Student: The target is a Bacteroidota protein containing a glucosamine/galactosamine-6-phosphate isomerase domain. Its sequence is: MEGLMRFSDRESAVQALYERMALIIHQACLSHGSASVLLSGGSTPLPVYEKLFQSNIDFGQTRFGLVDDRFVPLNHPSSNEGNLRNLFKHRTDVHFVGMVSDPENYAGSIEHCAADYQPFHHGTMAILGMGNDGHFASLFPSDEPSMEGLTAKHPGIIGTNAPSDPRQRISTNLALLLSFQHRILFITGEDKLVKLEQSKQELTPIAYIFDELTEIYYAP

The starting design, a 91-residue minibinder, is: MITYEEYAEKRAKELIDEYAKENGIELSEEEKEEALEYFLELEKRFPDLIEIFKEPGNYDAEYQKTLRGKLLEEMLQSIVQAAVQEVLKNR

A model of the two together, with the target as the first chain:
């Protein structure tokens, strides 16, 4: 599997991915004067983000956003934006762009997010996870809007439907993620690795991006 | 034992020659000195990132094979590329 890095434990993978993210941000700031980074939520990458936001790296030239979010208020425990903002409350140099502008207006939030996310087109780095069903971002199997997100030709933001609550999602589409310079998958646990290896045979959503992943970080 | 600063400067001199060769660029000795000066100035802009990769006294062949050693090499290459491009821009 091209780009796969296997780590003996989760802490080693977390440290290595943190160091890699720091380097990629530096290279973008050096080469282009700015970096743009999309983050996935969930428990797997959070320790990486903790290291990143506790570091002394200057983020003044970096824009952060999300790969996807749940359509819920910012203080809801399922909000990816809320969980990430807790990690950098102590910093004044983090520019973070959320996806849910109005938690009472789904269509309006999607439209507003599409406008707000234009600066992320052709961005620096996207950090991805994978679910037990092979989804990435909020692009789910057996969900018609998700299939449109996997096949659309132009970068965009879409609303999709998860198989469980919170069901309404706001997600980057595949084309937007493909526009990034780096697409890094971080997964833990052997069941996730098996699911990834079987993705093309099962035609799960991750299969649509599999050959375009630039790096894969895995720990048991 | 060699410090990060001693290693990085030594490696940057080698990388300037390697980058020029790989890209068909001919640099005078004065231009190589200018590229090294730009390298050192650019390095100073990112002291917190460099702190991640500092290793006291151990930048040997075994370190260079580690993931962190490979990332450090990639970082130095990026700074050298920017430094050489600055020299070329001022021609």
């Amino acid at each position: 599997m091209e780009g796969l890095m296997r780590f003996s434990d989760r802490e080693s993978a977390v440290q290595a991915l943190y160091e890699r993210m720091a380097l990629i941000i530096h290279q973008a700031c050096l080469s282009h004067g700015s970096a743009s980074v999309l983050l996935s939520g969930g428990s797997t990458p959070l320790p990486v983000y903790e290291k990143l936001f506790q570091s002394n790296i200057d983020f003044g030239q970096t824009r952060f956003g999300l790969v996807d979010d749940r359509f819920v208020p910012l203080n809801h425990p399922s909000s990816n934006e809320g969980n990430l903002r807790n990690l950098f409350k102590h910093r004044t140099d983090v520019h973070f762009v959320g996806m849910v502008s109005d938690p009472e207006n789904y269509a309006g939030s999607i439209e507003h997010c599409a406008a707000d996310y234009q600066p992320f087109h052709h961005g620096t780095m996207a950090i991805l996870g994978m679910g037990n069903d092979g989804h990435f971002a909020s692009l789910f199997p057996s969900d018609e809007p998700s299939m449109e997100g996997l096949t659309a030709k132009h970068p965009g933001i879409i609303g999709t439907n998860a198989p469980s609550d919170p069901r309404q999602r706001i997600s980057t589409n595949l084309a937007l993620l493909l526009s990034f310079q780096h697409r890094i998958l971080f997964i833990t646990g052997e069941d996730k690795l098996v699911k990834l290896e079987q993705s093309k045979q099962e035609l799960t959503p991750i299969a649509y991006i599999f050959d375009e992943l630039t790096e894969i970080y895995y720990a048991p | 034992m060699i410090t990060y600063e001693e290693y990085a400067e030594k490696r940057a001199k080698e990388l300037i020659d390697e980058y020029a060769k790989e890209n068909g660029i001919e640099l005078s000795e004065e231009e190589k000195e200018e590229a090294l000066e730009y390298f050192l100035e650019l390095e100073k802009r990112f002291p917190d990132l460099i702190e991640i990769f500092k290793e006291p006294g151990n930048y040997d062949a075994e370190y260079q094979k580690t993931l962190r050693g490979k990332l450090l090499e990639e970082m130095l290459q990026s700074i050298v590329q920017a430094a050489v491009q600055e020299v070329l821009k001022n021609r």

Where does it sit?

Tutor: Its helices 2 and 4 lie against a target helix bearing E19, R20, A22, L23, H26, Q27 and L30, with F7 and I57 nearby. Every structure and effect on binding here comes from computation, not experiment. We call the best design so far the reference.

Student: Is the predicted effect of the binder mutations L49D, R68Y and E74H on affinity positive, negative or null?

Tutor: Strongly negative. In the reference, binder L49 rests on target A22, L23 and H26, while binder R68 and E74 form salt bridges with target E19 and R20. This design has no reliable pose. Burying a carboxylate and removing both charged partners could each contribute.

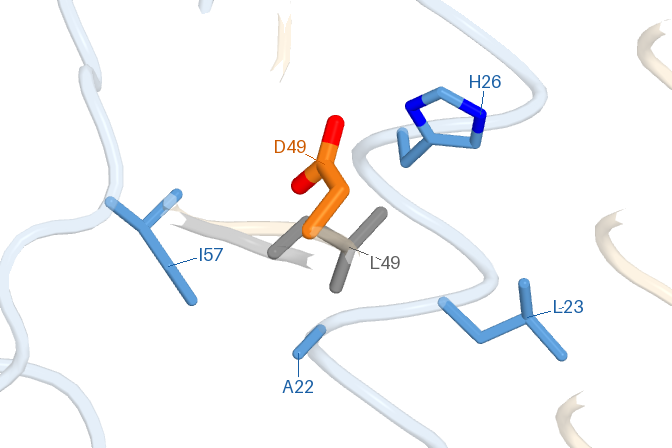
L49D overlaid on the reference pose near target A22, L23 and H26, with the old side chain gray, the new one orange and target residues blue. Each close-up shows one of several predicted models, with close polar atoms joined by dashes; the text follows the consensus of the predictions, so the two can differ.

Student: How would you characterise the impact of L49K, M75Q and A82L on the bound state?

Tutor: It is predicted to be greatly destabilised, with no clear placement. Binder L49 and M75 normally cover target L23, and binder A82 meets target L30. Lysine and glutamine probably suit that greasy surface poorly.

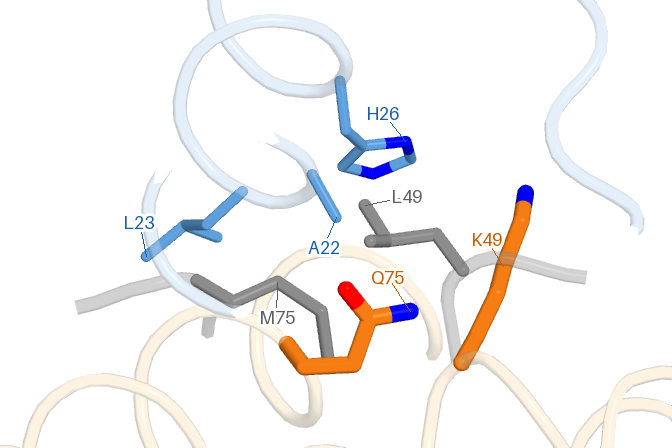
L49K and M75Q beside target A22, L23 and H26.

Student: Does the design with I52V, S78I and A82Q bind less well than the reference?

Tutor: Yes, far less well in the prediction, and its pose is uncertain. Valine shortens binder I52, which touches target Y18 and E19. Isoleucine lacks the hydroxyl that binder S78 offers target Q27, and glutamine may crowd target L30.

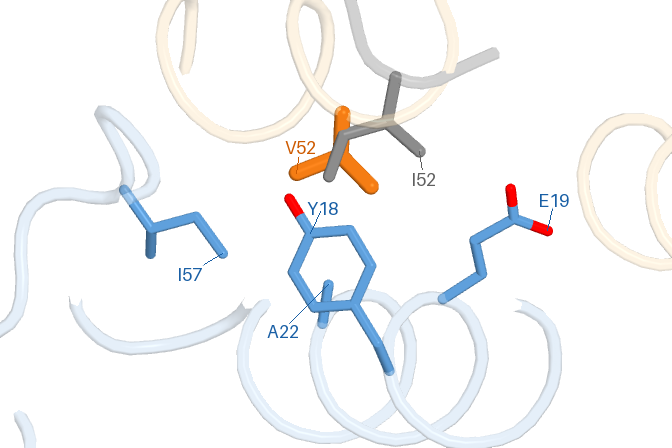
I52V beside target Y18, E19 and A22.

Student: Which way do R68Q and E74L move predicted affinity?

Tutor: Sharply down. Both helix 4 salt bridges become impossible, as does the hydrogen bond from binder E74 to target Q27. No dependable pose emerges, suggesting that at least one of these charged residues matters.

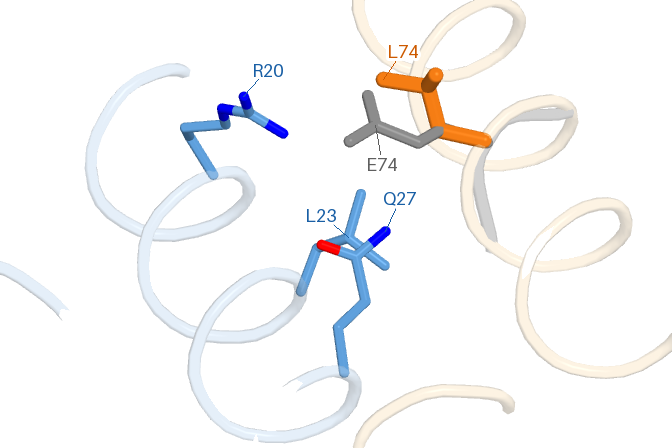
E74L overlaid on the reference pose near target R20, L23 and Q27.

Student: What do F46D, L67I and R68Y do to the modelled bound state?

Tutor: They destabilise it severely, leaving its geometry unresolved. In the reference, binder F46 lies against target H26 and C29, and binder L67 against target M5 and F7. Trading the ring for a charge may hurt, as may losing the bridge to target E19.

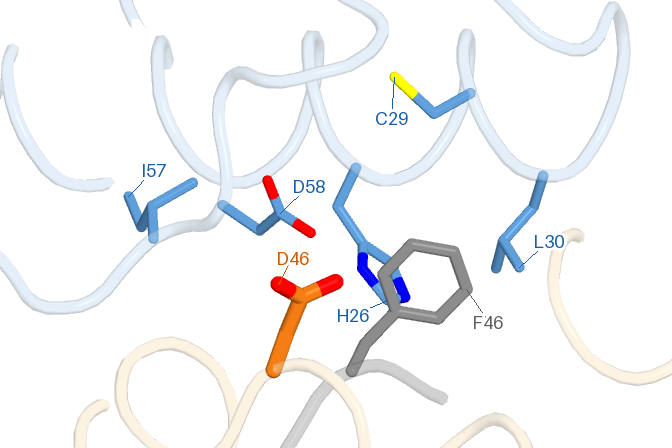
F46D beside target H26, C29 and L30.

Student: Is the design with L42Y, Q64F and L67P expected to bind less well?

Tutor: No, better, and it becomes the reference. Binder Y42 still touches target L30, binder P67 still meets target M5 and F7, and position 64 in helix 3 makes no lasting contact either way. Elsewhere, binder R45 gains a backbone hydrogen bond to target H26 and contact with L30. Binder D48 trades target N56 for H26, and binder I52 leaves target Y18. Helix 2 may sit better, but no single mutation can take the credit.

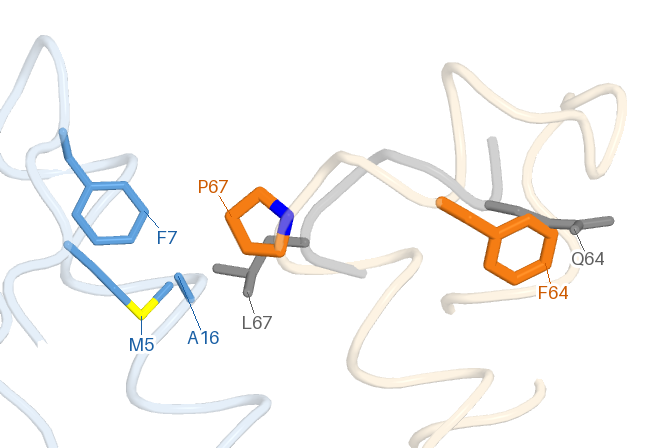
L67P and Q64F with target M5, F7 and A16.

Student: Is the computed effect of P47S and Y59F on affinity positive, negative or null?

Tutor: Positive, so both are carried into the reference. Neither binder position 47, in helix 2, nor 59, in a loop, steadily touches the target before or after. The contacts do not explain this gain.

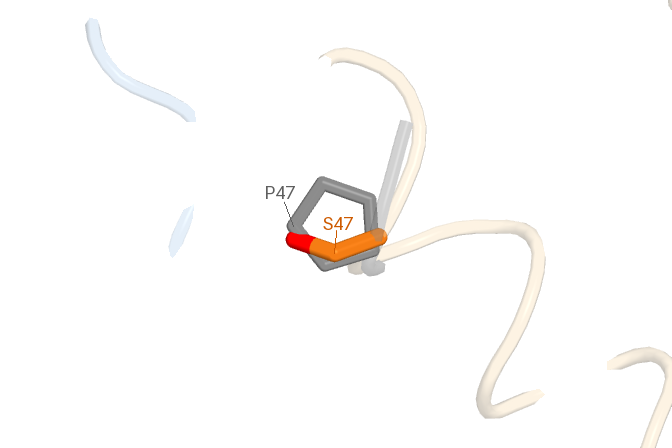
P47S, with no target residue close enough to draw.

Student: How do Y42F and R45K affect the bound state?

Tutor: It is predicted to be essentially unaltered, so the reference stays. Binder F42 still meets target L30, suggesting the hydroxyl is dispensable. Binder K45 loses target L30 but keeps the backbone hydrogen bond to H26.

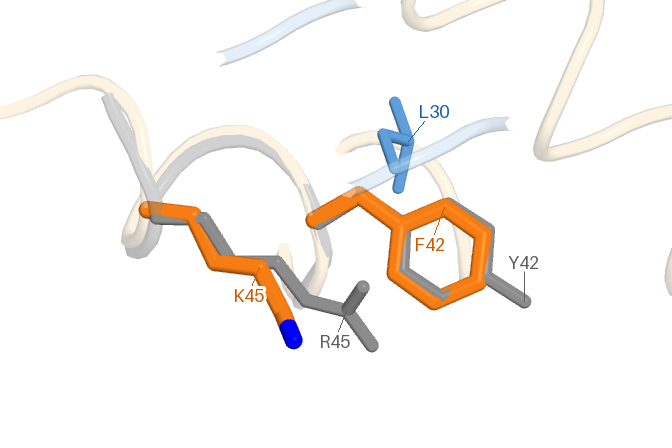
R45K and Y42F beside target L30.

Student: Do R45K, R68Q and E74K weaken predicted binding?

Tutor: Yes, greatly, and no convincing pose remains. R45K is tolerated in the previous design, so suspicion falls on the others. Glutamine cannot form the salt bridge with target E19, and lysine at 74 would put a positive charge beside target R20.

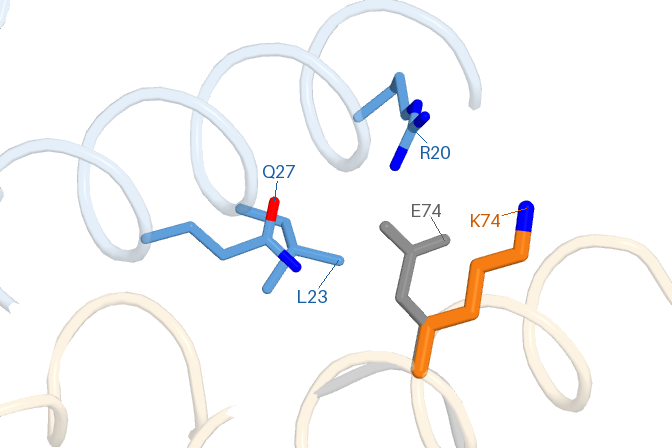
E74K overlaid on the reference pose near target R20, L23 and Q27.

Student: What is the expected effect of L49N, I52K and M75I on affinity?

Tutor: Strongly negative. Binder L49 covers target E19, A22 and L23 in the reference. Asparagine keeps the L23 contact and hydrogen bonds to the E19 backbone, while binder K52 forms a salt bridge with E19 and binder I75 still touches L23. However, binder D48 loses its hydrogen bond to target H26 and contact with I57, and binder P67 leaves target F7. New polar bonds apparently cannot repay the lost fit.

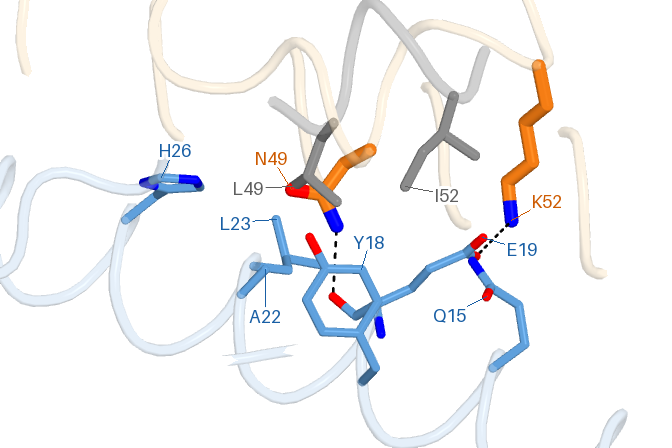
L49N and I52K beside target E19, A22 and L23.

Student: How would you characterise the bound state with L49S and R68T?

Tutor: Heavily destabilised in the model, with no trustworthy placement. Serine is probably too small and polar to cover target A22 and L23, and threonine offers no charge to target E19.

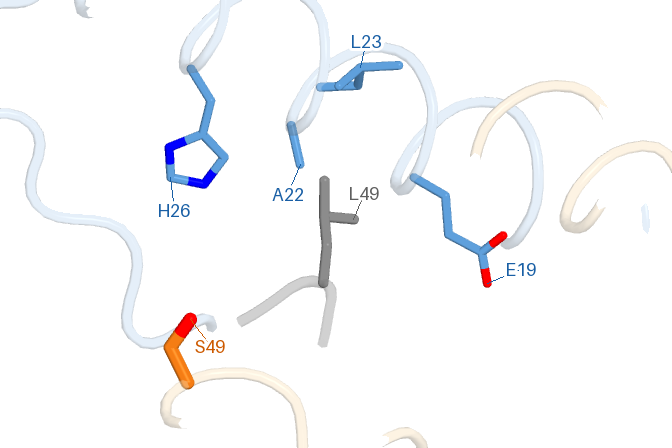
L49S overlaid on the reference pose near target E19, A22 and L23.

Student: Does the design with D48H and L71I bind less well than the reference?

Tutor: Yes, much less well by prediction. Binder D48 normally holds target H26 and I57, while binder L71 lies across target E19, R20 and L23. Now the binder shifts: its H48 only grazes target Q15 and E19, its I71 meets target E215, and its Y42 and R45 leave target L30. Isoleucine's branching may fit poorly, but D48H could equally be responsible.

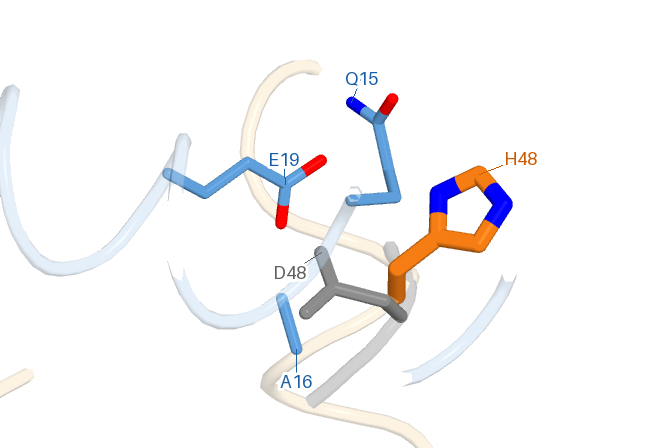
D48H near target Q15, A16 and E19, with the reference binder overlaid on this design's pose.

Student: Are R68Y, L71K and E74M positive, negative or null for predicted affinity?

Tutor: Very negative, and the pose is undetermined. Helix 4 gives up both salt bridges, and lysine would bring a charge against target L23 and near R20, which is likely unfavourable on both counts.

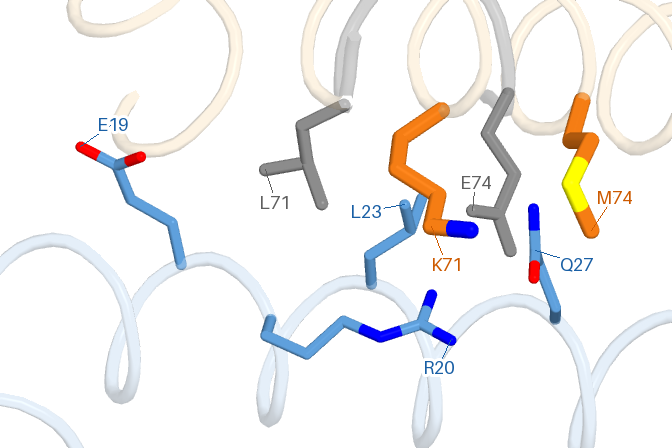
L71K and E74M beside target E19, R20, L23 and Q27.

Student: What is the impact of F46H and L71Q on the computed bound state?

Tutor: It is greatly destabilised. Binder F46 spans target L23, H26 and L30, whereas histidine keeps only H26. Binder Q71 keeps only target L23. The binder moves and finds other contacts, including a hydrogen bond from its Y42 to target H26, but its R45 lets go. These polar replacements seem to cover the hydrophobic patch less well.

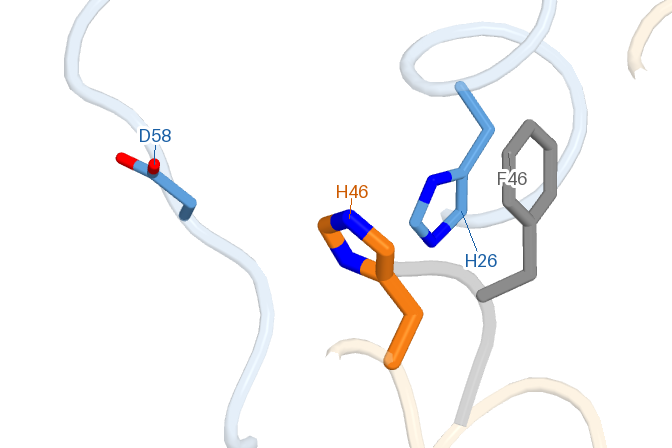
F46H near target H26 and D58, with the reference binder overlaid on this design's pose.

Student: Is binding expected to be weaker with Y42V, R45K and E74I?

Tutor: Yes, much weaker. Binder V42 still reaches target L30, but binder K45 only brushes target H26. Binder I74 keeps target L23 while losing the salt bridge to R20 and the hydrogen bond to Q27. Packing alone seems insufficient at 74, though the other mutations may contribute.

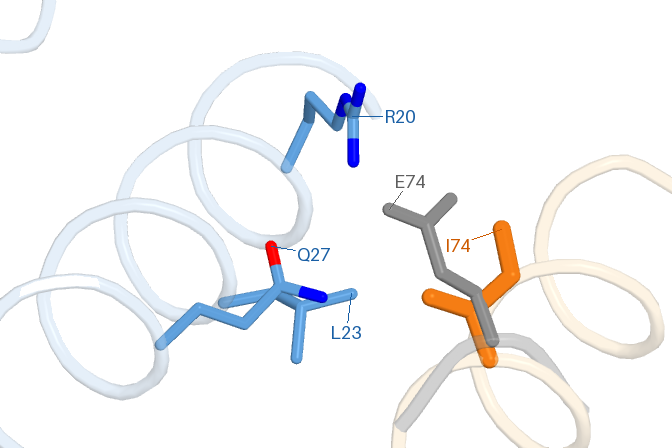
E74I beside target R20, L23 and Q27.

Student: In which direction do F46L and L71E take modelled affinity?

Tutor: Steeply downward, with no credible pose. Leucine offers less surface than the ring to target L23, H26 and L30. Glutamate at 71 would be partly buried beside target E19, which may repel it.

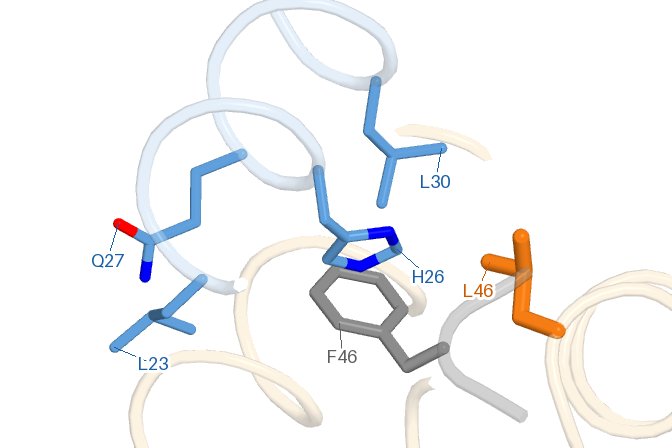
F46L beside target L23, H26, Q27 and L30.

Student: How does the bound state respond to D48G and L49F?

Tutor: It is predicted to be destabilised. Binder F49 keeps target E19, A22 and L23 and adds H26, but binder G48 gives up target H26 and I57 and scarcely reaches N56. Binder R45 loses its contacts, and binder F46 loses target L23. The larger ring may displace its neighbours, or glycine may loosen helix 2.

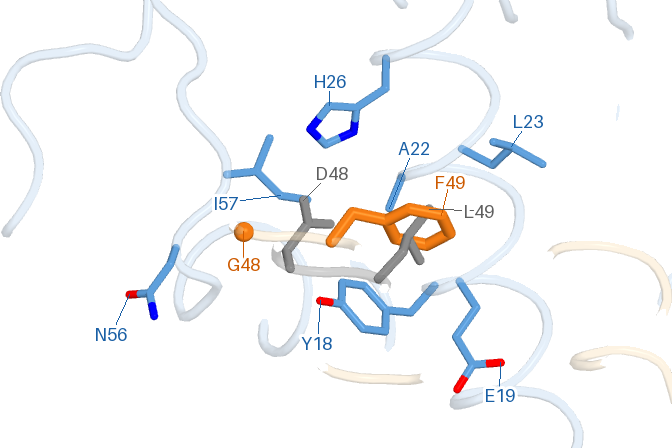
L49F and D48G near target E19, A22, L23, H26 and N56.

Student: Does the design with R45Q, S47P and E86Q bind less well?

Tutor: No, about as well by prediction, and the reference stays. Binder Q45 keeps the backbone hydrogen bond to target H26 but not the L30 contact. Binder P47 skims target N56, and position 86 still has no steady contact. Binder D48 gains a backbone hydrogen bond to target N56, perhaps offsetting binder F46's loss of target L23. Serine at 47 thus appears inessential here.

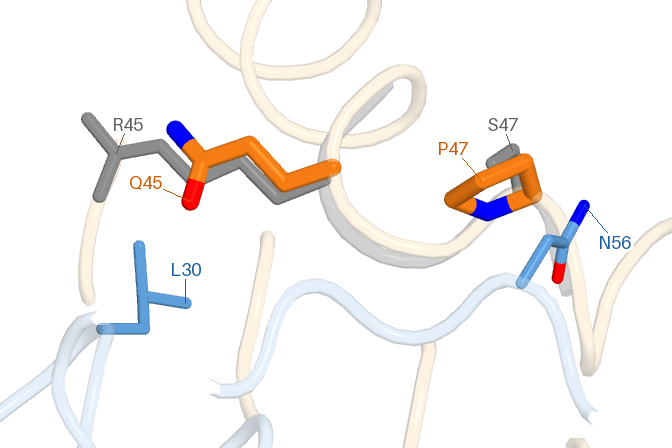
R45Q and S47P with target L30 and N56.

Student: Which design is best overall?

Tutor: The one carrying L42Y, P47S, Y59F, Q64F and L67P. It is predicted to bind far better than the start, with a confidently modelled interface. Its sequence is: MITYEEYAEKRAKELIDEYAKENGIELSEEEKEEALEYFLEYEKRFSDLIEIFKEPGNFDAEYFKTPRGKLLEEMLQSIVQAAVQEVLKNR

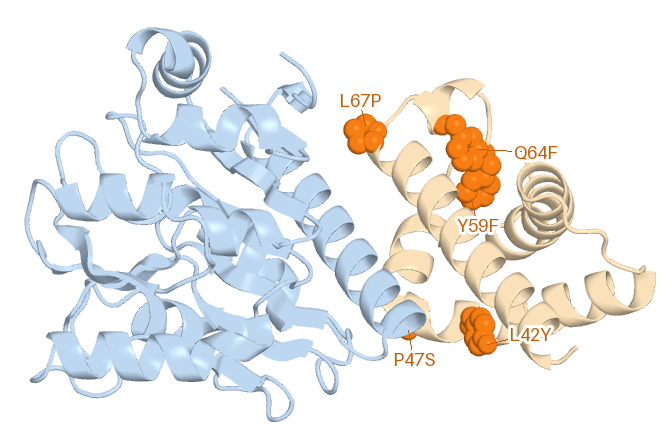
The final complex, with the target pale blue, the binder pale orange and side chains that differ from the start as orange spheres.

Student: What does this target want from a binder?

Tutor: The predictions favour a hydrophobic centre around target L23, made of the binder's aromatic F46, leucines at 49 and 71, and M75. Beside it, binder Y42 and A82 meet target L30, binder I52 meets target E19, and binder P67 meets target F7.

They also favour matched polar partners at the rim: binder R68 for target E19, binder E74 for target R20 and Q27, binder S78 for target Q27, and binder D48 and the backbone at 45 for target H26. Binder positions 42, 45 and 47 tolerate some variation.

Because the mutations come in groups, individual roles remain inferences. Still, the predictions argue against putting polar or charged side chains at 46, 49 or 71, and against removing or reversing the charges that pair with target E19 and R20.